# Mutations in a minibinder against an outer-membrane lipoprotein carrier protein

Target, the outer-membrane lipoprotein carrier protein from Acetobacteraceae: MRGMSRRRLLLSAPLLLAAPLVPGLIRPALAQGAALSARDQADLRRVEAYFNAMTTLKARFLQVAWNGASAEGTAWIWRPGRMRFDYDPPEPLLLVASHGQFMQFDRELGQPTVVPTSATPLAFLLRADLRLSGDVTVTRVERSGGFLRVTLYSSRSPAEGTLTLVLAEQPMELRQWVVVDAQRHETRVTLSQIETGGRFDSSLFEFNDPQFLEKEQMRRR

Starting binder, 65 residues: MKEKYTKKERRKIVKELFKELFDLSEEKGLHPLWFAIFQYIFQPSLFANEESIEFLRELIKRVKE

In silico complex, binder last:
């Protein structure tokens, strides 16, 4: 009973692509397994190996939404399980994933919001054993201009939208990801100045420490 | 569309509405609002506007029904 009443067709489902979109927009969900070539499957294994071998990545990021709104900052990724996105002023946001939790902290408001990492796309991206199968379904593997593009959706919620991972191939390196939501609105995050293999201070990710939030609120005042 | 709240006020309102929606969804066993959470987290400018506030209020009403 929970499953049916849980959804309640939220707002009569216009926000989940379960509503009136043309079947072609979600056709990959229905035909995905049959459409992937042996080459595509080999490329997916390479992407899995890349992420599963990744230790640390530090980069600048630029985030651009469909309406032209943008923000930028510095990203730290320490797989498995840790991530920090520190937005440049005047954006007051700090995002940290650690210990199975994901925190958004607005330095001007001084109020963190914490959700389980498992409730976000970061769950599969930060897992110790990243799989591009099971919880996600890959619909497309594309190759162009030295880049590999992998498009996927949540297997349990195919109408909610898609995520596209964009990787340089030689050497393999994550460069961008693109989220397209149920309203077909795109957010693109592009990485630059990428540094891999460095050592990070674990304190960058320890938002459970009471001094962490106090210090972060003061840093950006 | 004219903004009736300051930018800071809009971020506070959206943050509070998102927390209410997330807690309510967890309470009712709804799972997961994958791209809605992603949108809120990674698109603060998009979510801190009057349309997003109205949208979140409508979602909360629907989930409470």
């Amino acid at each position: 009973m929970r499953g049916m009443s849980r959804r309640r067709l939220l707002l009569s489902a216009p926000l989940l692509l379960a509503a009136p979109l043309v079947p072609g927009l979600i056709r990959p969900a229905l035909a995905q397994g049959a459409a992937l070539s042996a080459r595509d499957q080999a490329d997916l294994r390479r992407v899995e190996a890349y992420f599963n071998a990744m230790t640390t990545l530090k980069a600048r990021f630029l985030q651009v939404a469909w309406n032209g709104a943008s923000a930028e900052g510095t990203a730290w990724i320490w797989r498995p399980g840790r991530m920090r996105f520190d937005y440049d002023p005047p954006e007051p946001l700090l995002l940290v994933a650690s210990h199975g939790q994901f925190m958004q902290f607005d330095r001007e408001l001084g109020q963190p919001t914490v959700v389980p990492t498992s409730a976000t796309p970061l769950a599969f991206l930060l897992r110790a054993d990243l799989r591009l199968s099971g919880d996600v379904t890959v619909t497309r593997v594309e190759r162009s201009g030295g880049f590999l593009r992998v498009t996927l959706y949540s297997s349990r919620s195919p109408a909610e939208g898609t995520l596209t991972l964009v990787l340089a191939e030689q050497p393999m390196e994550l460069r961008q990801w693109v989220v397209v939501d149920a309203q077909r609105h795109e957010t693109r995050v592009t990485l630059s100045q990428i540094e891999t293999g460095g050592r990070f201070d674990s304190s960058l990710f320890e938002f459970n420490d009471p001094q962490f939030l106090e210090k972060e609120q003061m840093r950006r005042r | 569309m004219k903004e009736k709240y300051t930018k800071k006020e809009r971020r506070k309102i959206v943050k509070e509405l998102f927390k209410e929606l997330f807690d309510l969804s967890e309470e009712k066993g709804l799972h997961p609002l994958w791209f809605a959470i992603f949108q809120y987290i990674f698109q603060p400018s998009l979510f801190a506007n009057e349309e997003s506030i109205e949208f979140l209020r409508e979602l909360i009403k629907r989930v409470k029904e």

Binder helix 2 lies against a largely hydrophobic site that includes target Leu95, Phe102, Pro121 and Val179. Helix 1 runs along the target from Asp106 to Ala119. All structures and effects are computed, and none is confirmed by experiment. Each design mutates the best binder so far, called the reference, and is compared with it.

## 1. Lys15Arg and Leu30Ile

Consider Lys15Arg with Leu30Ile, a pair predicted to leave binding about the same. In helix 1, arginine keeps lysine's hydrogen bond to the target Gln111 backbone, adds one to the Gly110 backbone and touches Leu109. Binder loop residue 30 loses its marginal contacts. The binder shifts without net benefit, and neither mutation is kept.

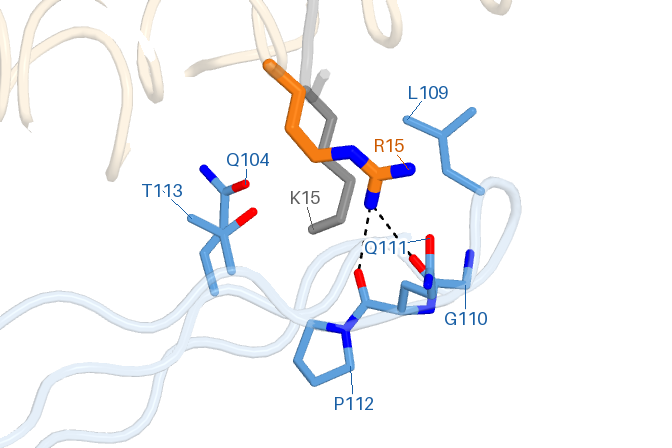
Lys15Arg, with the old side chain in gray, the new in orange, and target residues including Leu109, Gly110 and Gln111 in blue. In every panel, a dashed line is a polar contact in that particular model; the text goes by what most predictions agree on, which may be fewer bonds.

## 2. His31Pro

For the His31Pro variant, we expect stronger binding than the reference's. This loop histidine only grazes target Arg156, and proline has no stable partner, so contacts do not explain the gain. Proline may stiffen the loop leading into helix 2. This design becomes the reference.

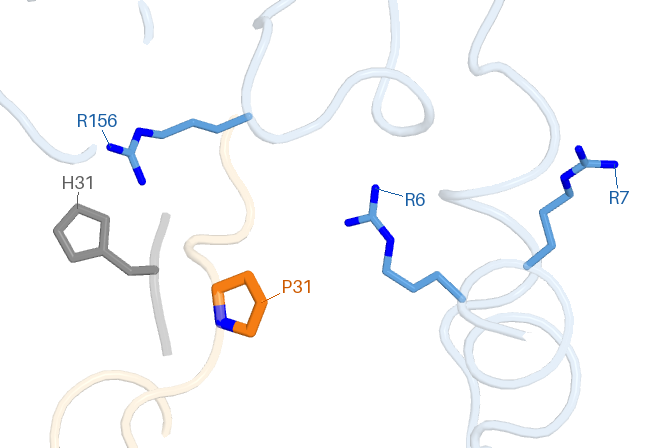
His31Pro, with target Arg6, Arg7 and Arg156.

## 3. Ile37Phe

In silico, the Ile37Phe variant's affinity is on par with the reference. In helix 2, isoleucine skims target Ala119 and Thr120, whereas phenylalanine rests against Phe102, Thr120, Pro121 and Leu122. However, the binder moves and its Trp34 loses hold of target Thr120, which may cancel the added packing. Ile37 stays.

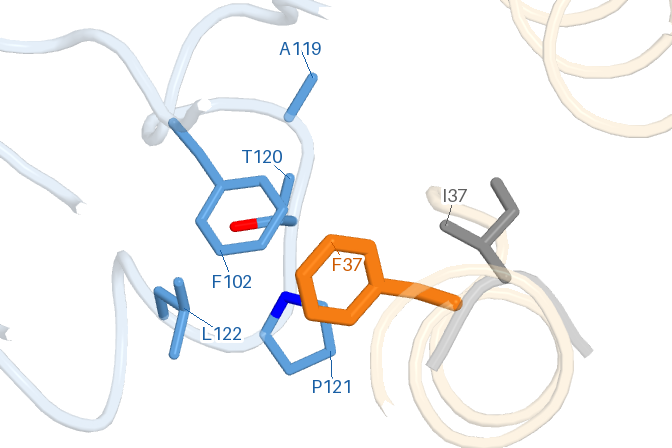
Ile37Phe, with target Phe102, Thr120, Pro121 and Leu122.

## 4. Trp34Phe

With Trp34Phe introduced in helix 2, predicted affinity falls. Phenylalanine still meets target Thr120, Pro121 and Ser154, but lacks the indole NH that bonds to the Thr120 backbone. The binder also shifts, breaking a hydrogen bond from its Tyr40 to target Gln104. Ring packing alone appears insufficient, and Trp34 is retained.

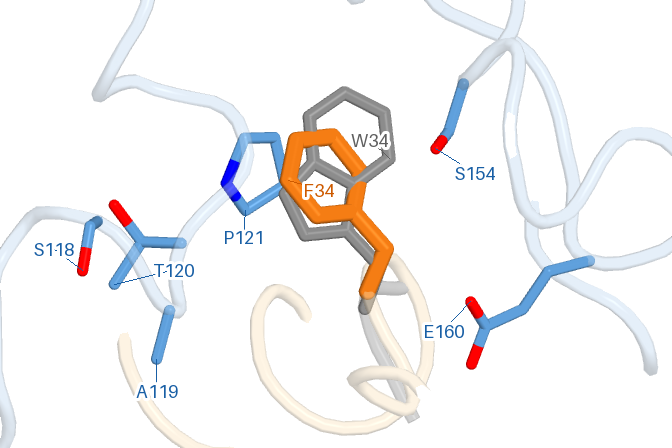
Trp34Phe, with target Thr120, Pro121, Ser154 and Glu160.

## 5. Phe22Gln

Consider Phe22Gln, which is predicted to worsen binding. This helix 1 phenylalanine covers target Val115, Pro116 and Ala119, while glutamine only brushes Val115 and Ala119 in an altered pose. A polar amide is probably a poor match for this nonpolar patch. Phe22 stays.

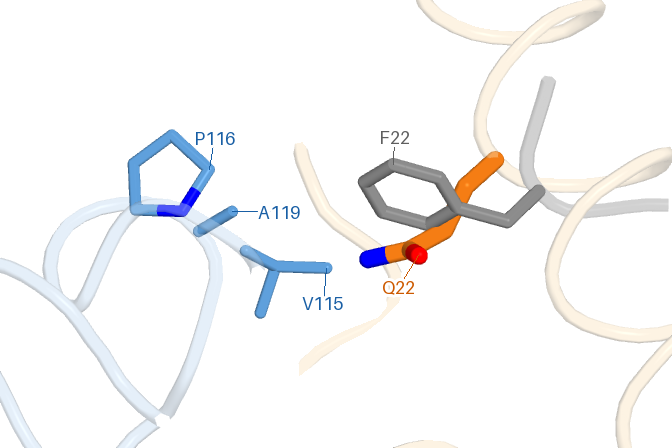
Phe22Gln, with target Val115, Pro116 and Ala119.

## 6. Ile41Leu

For Ile41Leu, we expect tighter binding than the reference's. This helix 2 residue exchanges packing against target Leu95 for Gln104, while keeping its Phe102 contact and its backbone hydrogen bond to Gln104. Elsewhere, binder Lys19 bonds to the target Val114 backbone, and binder Pro32 and Trp34 reach target Arg156 and Phe124, respectively. Leucine's branching may fit the site better. This design becomes the reference, with Pro31 carried along.

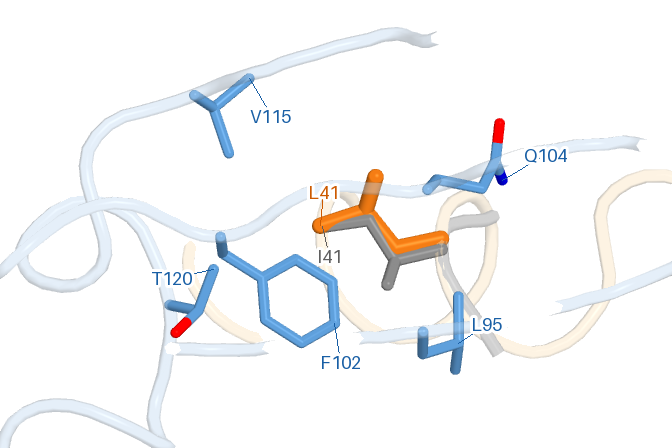
Ile41Leu, with target Leu95, Phe102 and Gln104.

## 7. Lys12Ser

The computed affinity of the Lys12Ser variant declines relative to the reference. Both residues contact target Leu109 from helix 1, so the contacts leave the loss unexplained. Serine's lower helix propensity is one possible cause. Lys12 is kept.

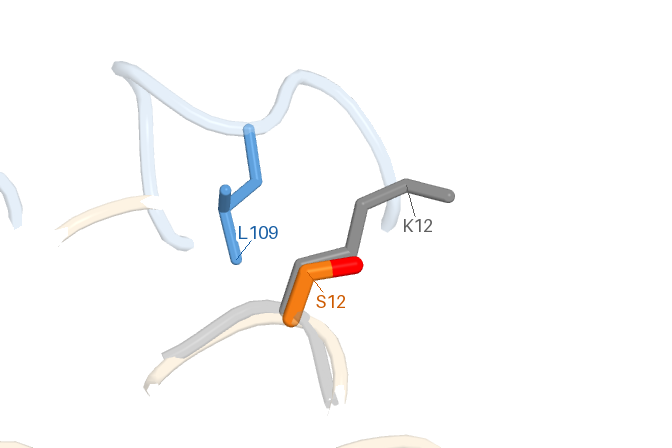
Lys12Ser, with target Leu109.

## 8. Ala36Tyr

With Ala36Tyr in helix 2, modelled affinity holds steady. The residue's backbone hydrogen bond to target Glu160 persists, but alanine's contact with Leu16 disappears. The larger ring finds no new partner, and the mutation is dropped.

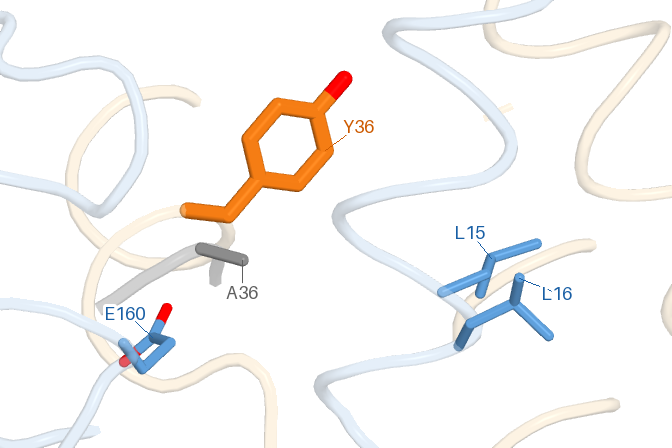
Ala36Tyr, with target Leu15, Leu16 and Glu160.

## 9. Phe38His

Consider Phe38His, which has little predicted effect on binding. In helix 2, phenylalanine lies against target Pro121 and Val179. Histidine gives up Pro121, keeps Val179, touches Thr187 and hydrogen-bonds to Trp177 as the binder resettles. The polar bond may compensate for lost hydrophobic contact. The reference keeps Phe38.

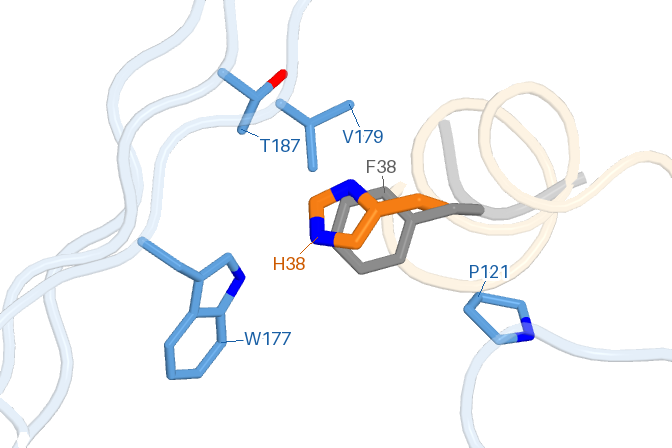
Phe38His, with target Pro121, Trp177, Val179 and Thr187.

## 10. Gln43His

For the Gln43His variant, we expect weaker binding than the reference's. Just after helix 2, glutamine both touches and hydrogen-bonds to target Thr187. Histidine instead leans on Gln63, and the pose changes. The rigid ring probably cannot reproduce the flexible amide's bonding geometry. Gln43 remains.

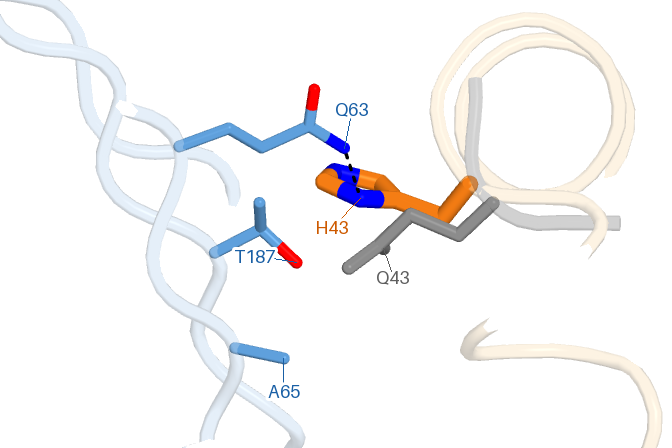
Gln43His, with target Gln63, Ala65 and Thr187.

## 11. Phe22Leu and Phe55Tyr

In silico, the variant with Phe22Leu and Phe55Tyr has far lower affinity than the reference. Leucine retains only a faint contact with Val115 on the target patch that phenylalanine covers. The binder shifts, and residue 55 in helix 3 leaves target Ala13, Pro14 and Leu17 for Gln183. Either loss of nonpolar packing could be responsible, and both mutations are discarded.

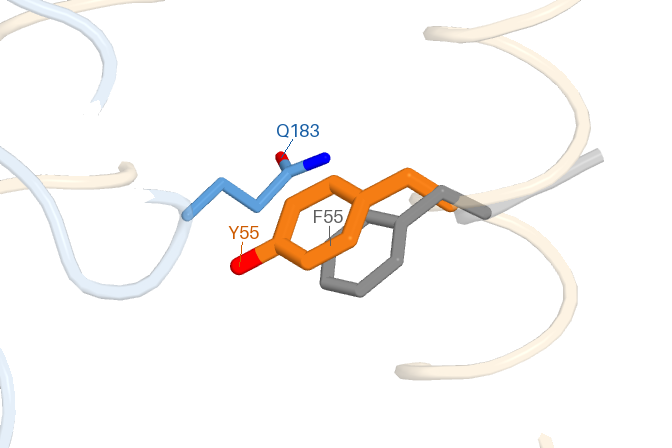
Phe55Tyr near target Gln183, with the old binder laid onto the new pose.

## 12. Ser52Tyr and Leu59Phe

With Ser52Tyr and Leu59Phe introduced, predicted affinity falls sharply. Neither helix 3 position holds a stable target contact before or after, so the effect seems indirect. The bulkier rings may disturb the binder's own packing: the pose changes, and binder Gln39 loses its hydrogen bond to target Thr187. Neither mutation is kept.

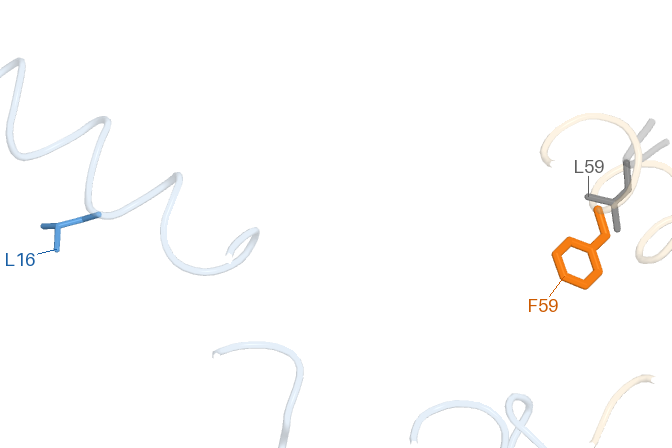
Leu59Phe, with target Leu16.

## 13. Leu21Phe and Leu46Tyr

Consider Leu21Phe with Leu46Tyr, which together leave predicted binding much as it is. Position 21 in helix 1 engages the target in neither form. Loop residue 46 goes from glancing contacts to packing against target Ala65 and Trp66, with hydrogen bonds to Trp66 and His185. Binder Lys8 and Lys19 lose bonds to the target backbone, perhaps offsetting this. The reference is unchanged.

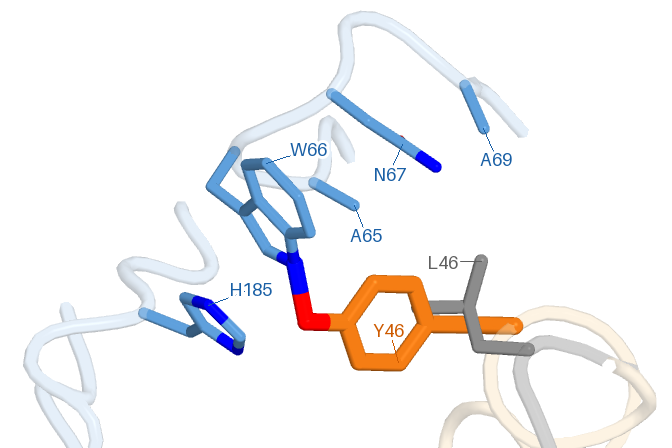
Leu46Tyr, with target Ala65, Trp66 and His185.

## 14. Phe22Asn and Glu54Val

For Phe22Asn with Glu54Val, we expect much weaker binding than the reference's. The small, polar asparagine loses target Pro116 and Ala119 and scarcely reaches Val115. Position 54 in helix 3 has no lasting target contact either way. Design 5 suggests that losing the ring contributes, although Glu54Val may also matter. Both are dropped.

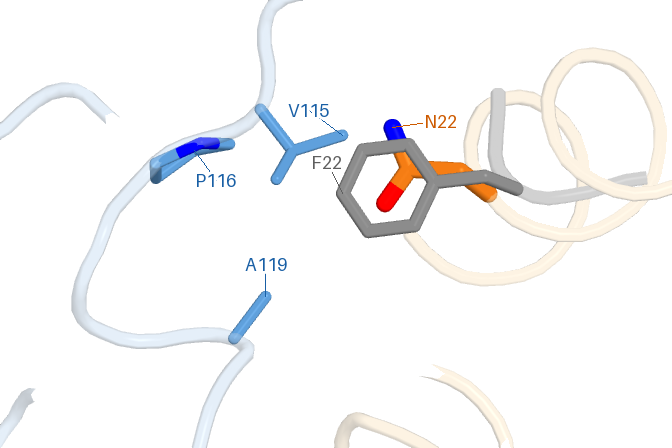
Phe22Asn, with target Val115, Pro116 and Ala119.

## 15. Trp34Arg and Leu46Asp

The computed affinity of the variant with Trp34Arg and Leu46Asp declines relative to the reference. Arginine forms a salt bridge with target Glu160 but forfeits tryptophan's bond to the Thr120 backbone and its packing against Thr120, Pro121, Phe124, Val136 and Ser154. In the shifted pose, binder Asp46 grazes the like-charged target Glu91. Either change could be costly, and neither is kept.

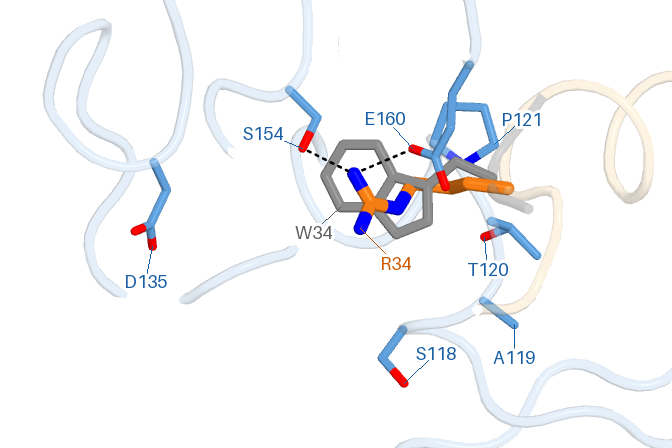
Trp34Arg, with target Thr120, Pro121, Ser154 and Glu160.

## 16. Lys19Glu and Leu33Lys

With Lys19Glu and Leu33Lys introduced, predicted affinity rises substantially. In helix 1, residue 19 trades its bond to the target Val114 backbone for packing and a hydrogen bond with Thr113. In the loop, lysine settles against target Glu160, which leucine only brushes, and the opposite charges may help. Binder Phe18 also gains contact with target Thr113 and Val115. The two contributions cannot be separated, and both mutations enter the reference.

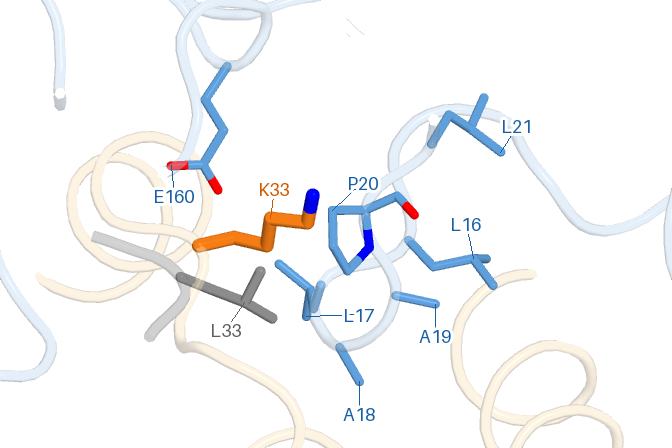
Leu33Lys, with target Leu16, Leu17 and Glu160.

## 17. Phe22Lys

Consider Phe22Lys, which is predicted to weaken binding greatly. Lysine only skims target Val114 and Val115, giving up the ring's packing against Val115, Pro116 and Ala119. The binder shifts, and its Trp34 loses a bond to the target Ser118 backbone. A flexible, charged side chain appears unable to cover this patch, so Phe22 stays.

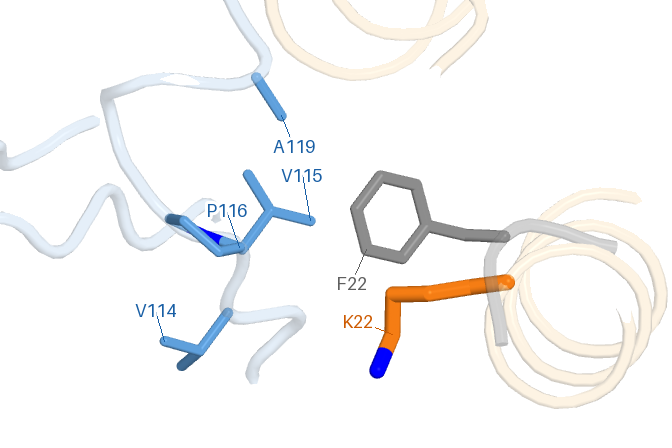
Phe22Lys, with target Val114, Val115, Pro116 and Ala119.

## The final design and what the target favors

The best design carries His31Pro, Ile41Leu, Lys19Glu and Leu33Lys. Its interface is confidently modelled, and it is predicted to bind far better than the starting binder.

Final sequence: MKEKYTKKERRKIVKELFEELFDLSEEKGLPPKWFAIFQYLFQPSLFANEESIEFLRELIKRVKE

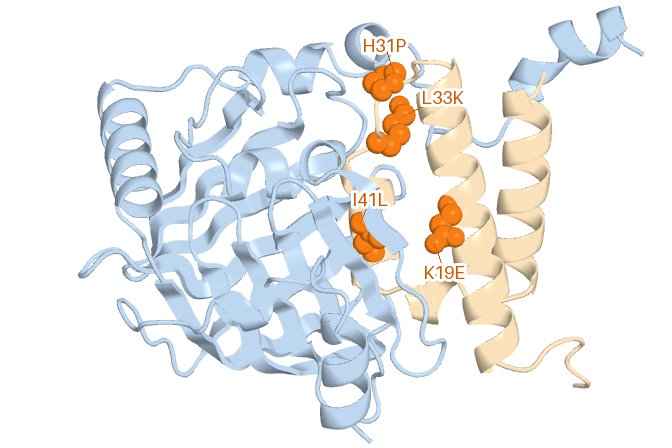
The final complex, with the target in pale blue, the binder in pale orange and the side chains that differ from the start as orange spheres.

The predictions favor two aromatic anchors on the binder. Phe22 covers target Val115, Pro116 and Ala119, and every design that replaces it fares worse. Trp34 combines broad packing around target Pro121 with hydrogen bonds to the Ser118 and Thr120 backbone. Binder Phe35 and Phe42, which are untested, add hydrophobic contact alongside position 41, where leucine is preferred to isoleucine. Position 38 accepts phenylalanine or histidine.

Among polar binder residues, the predictions favor Gln43 for its bond to target Thr187, lysine over serine at position 12, and the pair Glu19 and Lys33, facing target Thr113 and Glu160. Proline is preferred at loop position 31 despite having no stable contact.

They argue against smaller or polar residues at binder position 22, removing the indole at 34, and placing bulky rings at 52 and 59 together. Extra contacts alone are not enough: designs with larger side chains at 15, 37 or 46 gain local interactions without improving predicted binding.